Designing a minibinder against a Wolbachia leucine-rich repeat protein

The target was a leucine-rich repeat domain-containing protein from an unclassified Wolbachia, possibly just one domain of it.

Target sequence: MLHLNDNKISDEGAKALANGKLTSFTSLNLGKNNISDEGVKELSKLTNLTSLNLSNNNIGDEGVKELSKLTNLTSLNLSNNNIGDEGVKELSKLTNLTSLNLSFSCIFP

Starting binder: SNESEGEPEEIEIPLDLSGYSKEEKEKVKEKIVDLFSDILKNPKIKKIEIDQPPKKKSIQILIIRRYKNGKIEGELR

Predicted starting complex, target first:
């Protein structure tokens, strides 16, 4: 597990991580950063990820659509983001998921 | 046809619906069951967290029953 949570990582930081030597890592914690859908698009290049924490960022449905490319994910935390119905529907493409956290990202009436 | 649904696997989803009316709680249950239906049909799913901001402190549990024929049912407890 690579722990990078609570580090003010931006979309440019996410891009640098995705282009770095992180291809051997399968588990990544990027919670409590400043990552938006653009940063997630870069992170979707890390196709070996099985566990990803993106809690407490600025991720919406467009970012989730990019995350659906990470088909090896078994654990995904997207709590405290801004995910709507379209984003939830995209998550069904992650057929290897065993654990999903969307708390406080999808607010129902 | 009257197919047997078999013994369901249950998934517990803690929800803090404090301050919600009975009607609002039912709508939240219906929304979760409908919206997450495709995700919940996947038998690999063991844990889902989809909590809401509470209006008061309290906790309910949403029980999801996943049947072998792919049927999904929800119950608030």
């Amino acid at each position: 597990m690579l722990h990078l949570n609570d580090n003010k990582i931006s979309d440019e930081g996410a891009k640098a991580l995705a282009n770095g030597k992180l291809t051997s890592f399968t588990s990544l914690n990027l919670g409590k950063n400043n990552i938006s859908d653009e940063g997630v698009k870069e992170l979707s290049k890390l196709t070996n990820l099985t566990s990803l924490n993106l809690s407490n960022n600025n991720i919406g449905d467009e970012g989730v659509k990019e995350l659906s490319k990470l088909t090896n994910l078994t654990s995904l935390n997207l709590s405290n983001n801004n995910i709507g119905d379209e984003g939830v529907k995209e998550l069904s493409k992650l057929t290897n998921l065993t654990s999903l956290n969307l708390s406080f990202s999808c607010i129902f009436p | 046809s009257n197919e047997s649904e078999g013994e369901p696997e249950e998934i517990e989803i803690p929800l803090d619906l404090s301050g919600y009316s009975k009607e609002e709680k039912e709508k939240v249950k219906e929304k979760i069951v409908d919206l997450f239906s495709d995700i919940l049909k996947n038998p690999k799913i063991k844990k889902i967290e989809i909590d809401q901001p509470p209006k008061k402190k309290s906790i309910q549990i949403l029980i999801i029953r996943r049947y072998k024929n792919g049927k999904i049912e929800g119950e608030l407890r």

Every structure and binding effect described here was a computational prediction, not a measurement.

1. The computed binding call for V28A+I50R was a loss against the starting design, which remained the incumbent. In the binder, helical Val28 had packed against the target's Phe108, and loop residue Ile50 had grazed the target's Leu102 and Ser103. The variant could not be placed reliably, but trimming one hydrophobic contact and putting a charge beside another were both plausible costs.

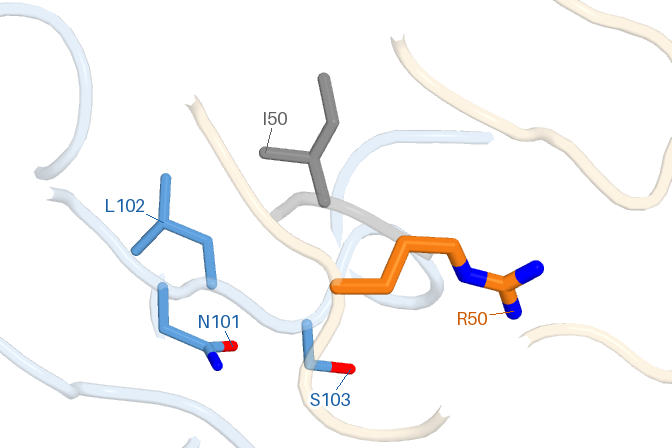
I50R beside target Asn101, Leu102 and Ser103, with the old side chain gray, the new one orange and target residues blue. Each close-up shows one of several predicted models, with close polar atoms joined by dashes; a bond that most other predictions lack is treated as absent in the text.

2. With Y20R+K47P, predicted binding was far poorer. Binder Tyr20 had only brushed target Phe108 and Pro109, whereas Lys47, in the binder's second strand, had made backbone hydrogen bonds to target Thr98 and Leu100. No dependable pose emerged. Proline has no amide hydrogen to donate and fits strands badly, which made it the likelier culprit.

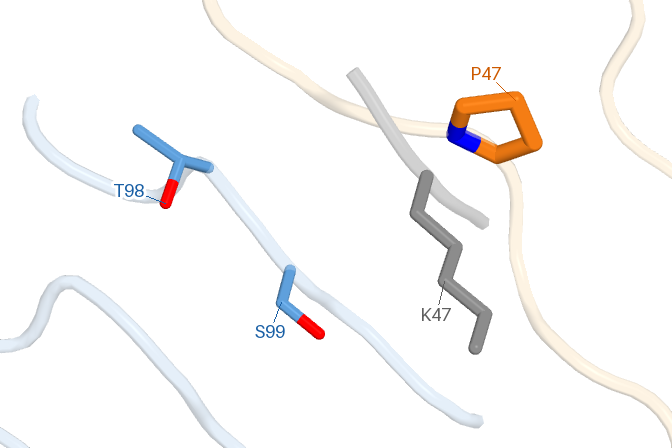
K47P beside target Thr98 and Ser99.

3. The K31R+F36L substitutions enhanced predicted affinity, giving a new incumbent. On the binder's helix, Arg31 kept the lysine's salt bridge to target Asp85 and exchanged packing on target Phe108 for a hydrogen bond to the Ile107 backbone. Guanidinium has enough donors to serve both partners, which may have helped. Binder Phe36 had packed on target Val88, Leu102 and Phe108, while leucine just skimmed the first two. Neither mutation was tested alone.

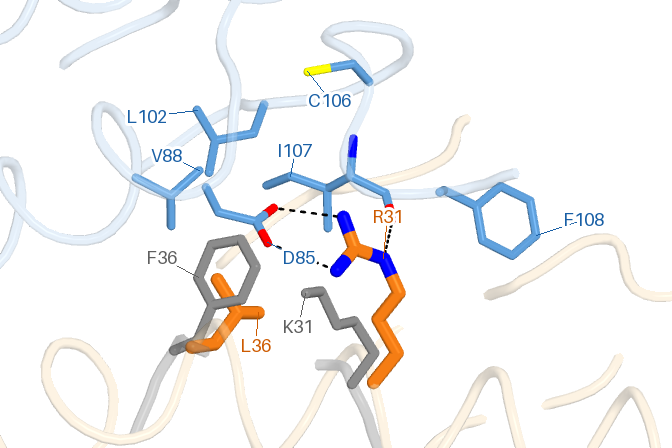
K31R+F36L with target Asp85, Val88, Leu102, Ile107 and Phe108.

4. The E49T+I50L variant was expected to bind more tightly than the incumbent, and replaced it. Binder Thr49 lost the glutamate's hydrogen bond to target Asn101 but still packed there and kept the backbone bonds to target Leu100, Leu102 and Ser103. Binder Leu50 settled against target Leu102, which isoleucine had scarcely reached. Threonine's preference for strands and leucine's closer fit could each have contributed.

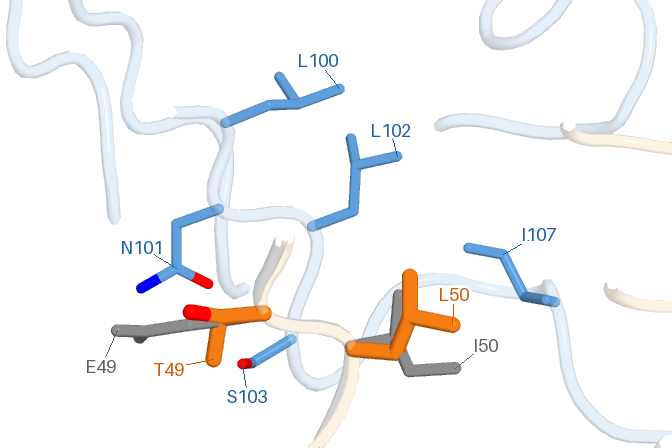
E49T+I50L with target Leu100, Asn101, Leu102 and Ser103.

5. For D38N+K44R, the prediction was a large loss. Binder position 38, on the helix, made only glancing contact with target Ser92 as either residue. In the following loop, Arg44 still packed on target Asn96 but lacked the lysine's hydrogen bond to it. That bond may have mattered, though the contacts hardly explained so large a drop.

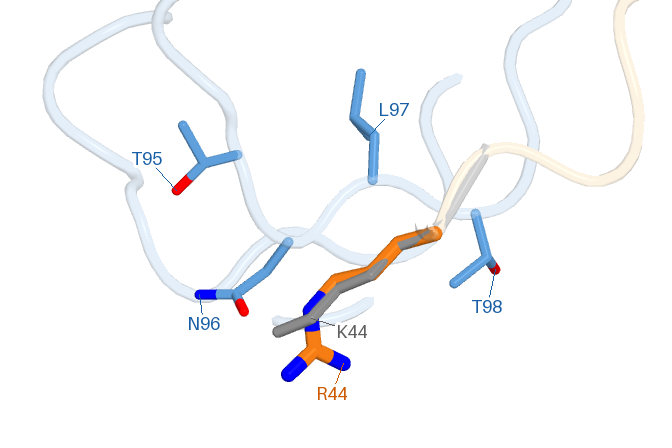
K44R beside target Thr95, Asn96, Leu97 and Thr98.

6. When L35D+L50F was introduced, modelled binding became much poorer. Leu35, on the binder's helix, had lain against target Asp85, Val88 and Lys89. Aspartate gave up that packing and put a negative charge near Asp85, so lost burial and repulsion were both likely. Binder Phe50 kept contact with target Leu102 and also reached Ile107, making it the less obvious suspect.

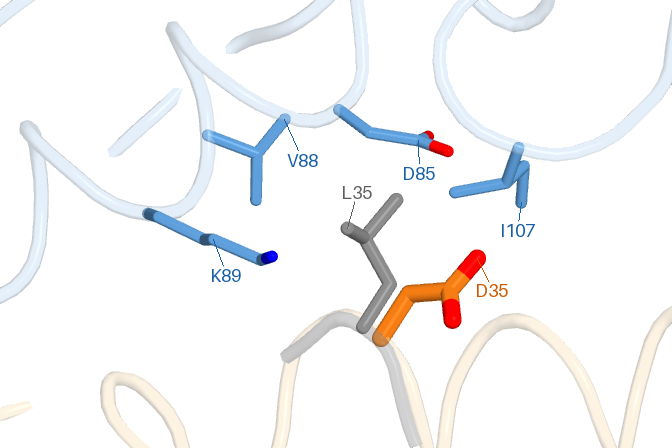
L35D with target Asp85, Val88, Lys89 and Ile107.

7. The I32F+L36F pair sharply reduced predicted affinity. On the binder's helix, Phe32 packed on target Phe108 as isoleucine had, and the restored Phe36 packed on target Val88, Leu102 and Cys106. The added contact did not account for the result. Two rings a helical turn apart may have crowded the interface or the binder's own core.

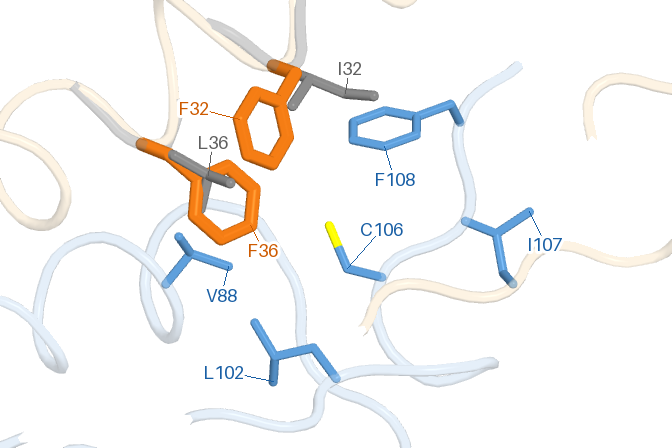
I32F+L36F with target Val88, Leu102, Cys106 and Phe108.

8. The R31Y+I39S variant was predicted to bind less tightly than the incumbent. Binder Tyr31 hydrogen-bonded to target Asp85 and packed on Ile107 and Phe108, but lost the arginine's salt bridge and its bonds to the target backbone at Cys106 and Ile107. Further along the helix, Ser39 traded packing on target Val88, Leu91 and Ser92 for a hydrogen bond to the Ser92 backbone. Either exchange could have been costly.

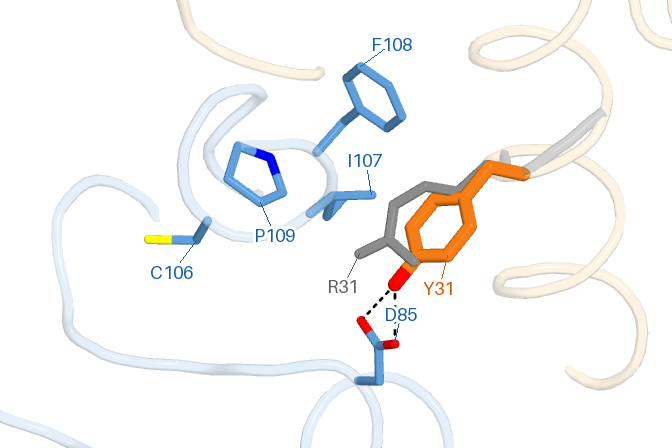
R31Y with target Asp85, Cys106, Ile107 and Phe108.

9. The computed call for K44E+K47E was a loss. Binder Glu44 drew back from target Asn96, losing both the hydrogen bond and the packing. Binder Glu47 preserved the strand pairing and added packing and a hydrogen bond to target Ser99. As in trial 5, suspicion fell on the loss of Lys44, although reversing two charges could have had wider effects.

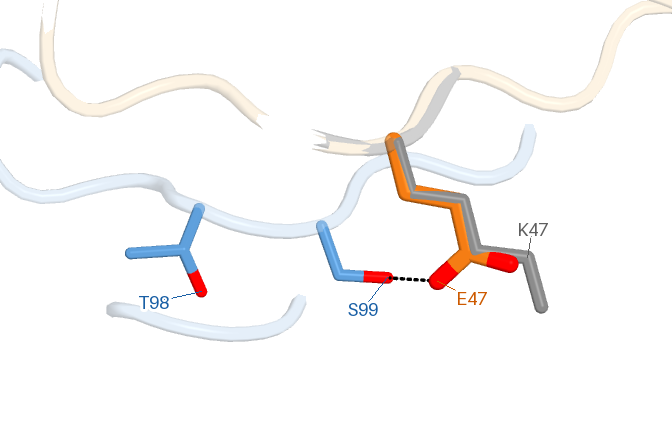
K47E beside target Thr98 and Ser99.

10. With I32L+K47R, binding was predicted to be comparable, and the incumbent stayed. Binder Leu32 kept contact with target Phe108 and added Ile107. Binder Arg47 retained the backbone pairing and packed on target Ser99, while Thr49 lost its backbone bond to target Ser103. Both positions seemed to tolerate conservative replacement.

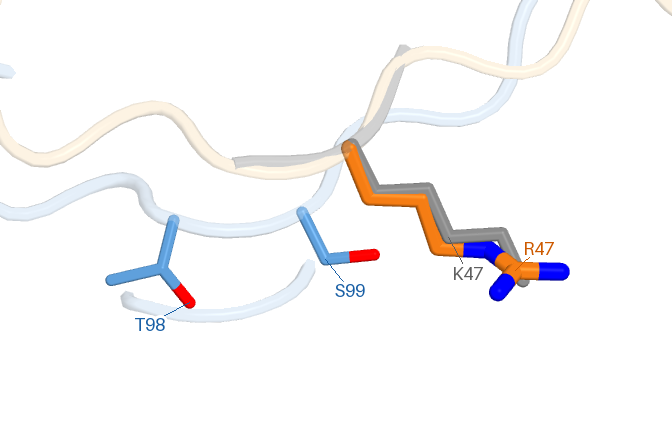
K47R beside target Thr98 and Ser99.

11. The V28I+R31F substitutions reduced predicted affinity. Binder Val28 had no persistent contact in the incumbent, whereas Ile28 reached target Phe104 and Phe108. Binder Phe31 packed on target Ile107 and Phe108 but could form neither the arginine's salt bridge nor its hydrogen bonds. Together with trial 8, this suggested that aromatic packing was a poor substitute for those polar interactions.

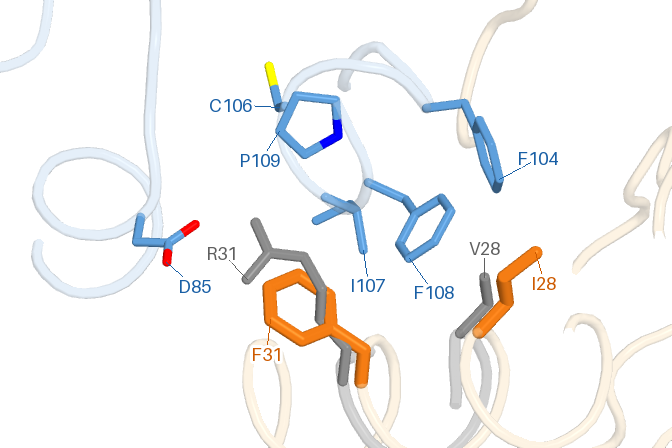
V28I+R31F with target Asp85, Phe104, Ile107 and Phe108.

12. The L35Q+D51L variant was expected to bind far less tightly than the incumbent. Binder Gln35 touched target Asp85 and Ile107 but no longer packed on Val88 or Lys89. In the binder's loop, Leu51 kept the aspartate's backbone hydrogen bond to target Ser103. The visible damage was thus at position 35, where a polar amide probably covered Val88 poorly.

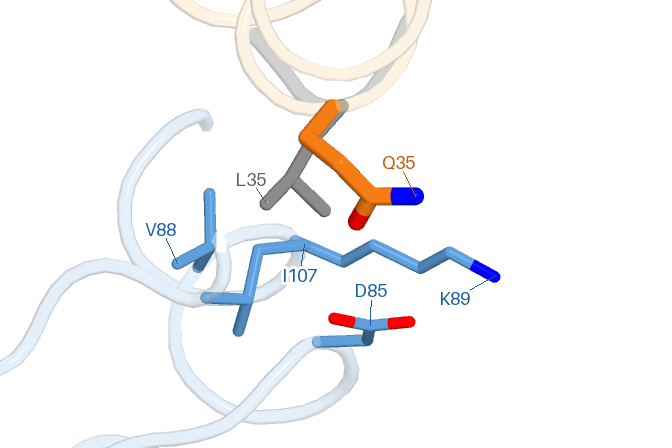
L35Q with target Asp85, Val88, Lys89 and Ile107.

13. The predicted call for E30D+I39V was essentially no change, so the incumbent was kept. Binder position 30, on the helix, had no lasting target contact before or after. Binder Val39 lost touch with target Val88 but still packed on Leu91 and Ser92, suggesting that a slightly smaller hydrophobic residue sufficed there.

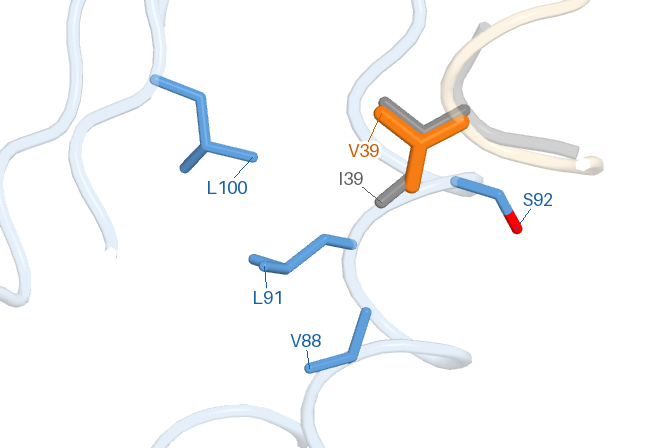
I39V with target Val88, Leu91, Ser92 and Leu100.

14. Once V28E+L35N was made, predicted binding was far poorer. No trustworthy pose was obtained, so the new contacts were unknown. Binder Val28 had lacked a stable contact, while Leu35 had packed on target Asp85, Val88 and Lys89. Asparagine is polar and a weak helix former, and the result echoed the other polar replacements at 35, though Glu28 may have shared the blame.

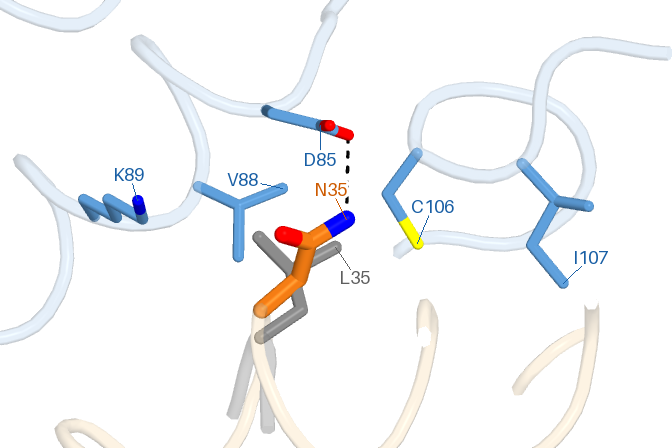
L35N with target Asp85, Val88, Lys89 and Ile107.

15. The P54G+S58D pair enhanced predicted affinity and was carried forward. Neither binder loop position held a steady target contact, before or after. Nearby, however, binder Asp51 regained packing and a backbone hydrogen bond with target Phe104, and binder Gln52 shifted from target Phe104 to Phe108. The effect was presumably indirect, perhaps because a more flexible loop let the preceding residues settle.

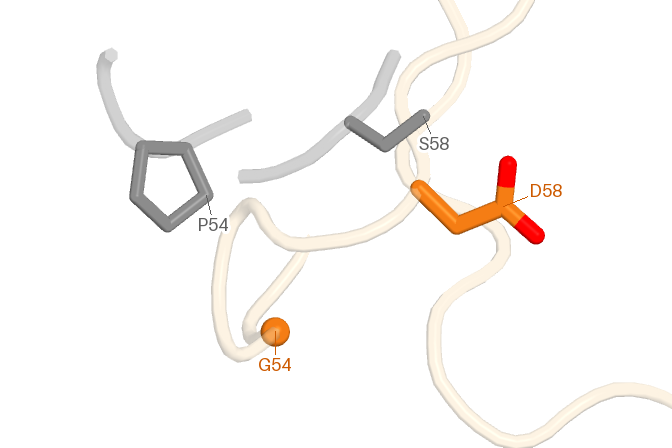
P54G+S58D, with the old binder laid onto the new pose and no target residue close enough to draw.

16. The L15I+L35V variant was predicted to bind less tightly than the incumbent. Ile15, in the binder's first strand, packed on target Phe108 just as leucine had. Binder Val35 kept target Asp85 and Val88 but no longer reached Lys89 or Ile107. Valine's shorter reach and lower helix propensity suggested that hydrophobicity alone was not enough here.

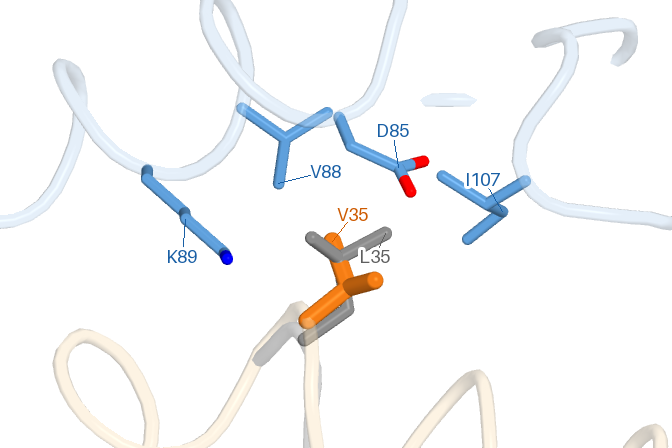
L35V with target Asp85, Val88, Lys89 and Ile107.

The best design was that of trial 15, carrying K31R+F36L+E49T+I50L+P54G+S58D. It was predicted to bind far better than the starting design, with a confidently modelled interface.

Final binder: SNESEGEPEEIEIPLDLSGYSKEEKEKVKERIVDLLSDILKNPKIKKITLDQPGKKKDIQILIIRRYKNGKIEGELR

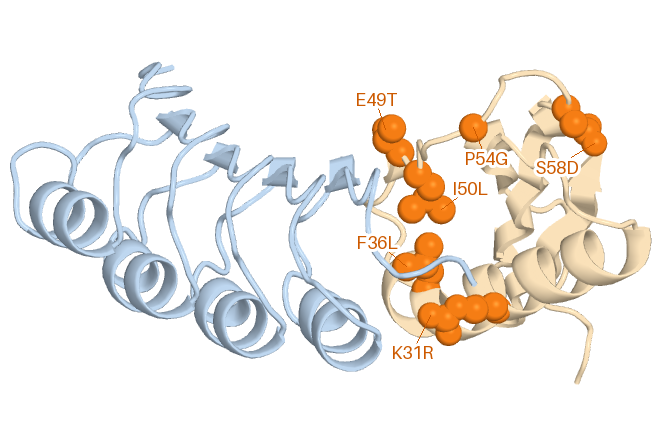
The whole final complex, with the target pale blue, the binder pale orange and side chains that differ from the start as orange spheres.

For this target, the predictions favored a binder that paired its backbone, through residues 45 to 51, with target residues 97 to 104, and laid a helix alongside. On the helix they favored arginine at 31 for target Asp85 and the Ile107 backbone, leucine at 35 over target Val88 and Lys89, and aliphatic residues at 32, 36 and 39. Binder Leu15, Val28 and Ile32 covered target Phe108. Beyond the helix, they favored Lys44 for target Asn96, lysine or arginine at 47, Thr49 with Leu50 against target Asn101 and Leu102, and Gly54 with Asp58 in the loop.

Since mutations came in pairs, individual assignments remained inferences. The predictions argued most consistently against polar or shorter residues at binder position 35, aromatics at 31 and replacing Lys44. Single trials also warned against proline at 47, arginine at 50, serine at 39, and phenylalanines at both 32 and 36.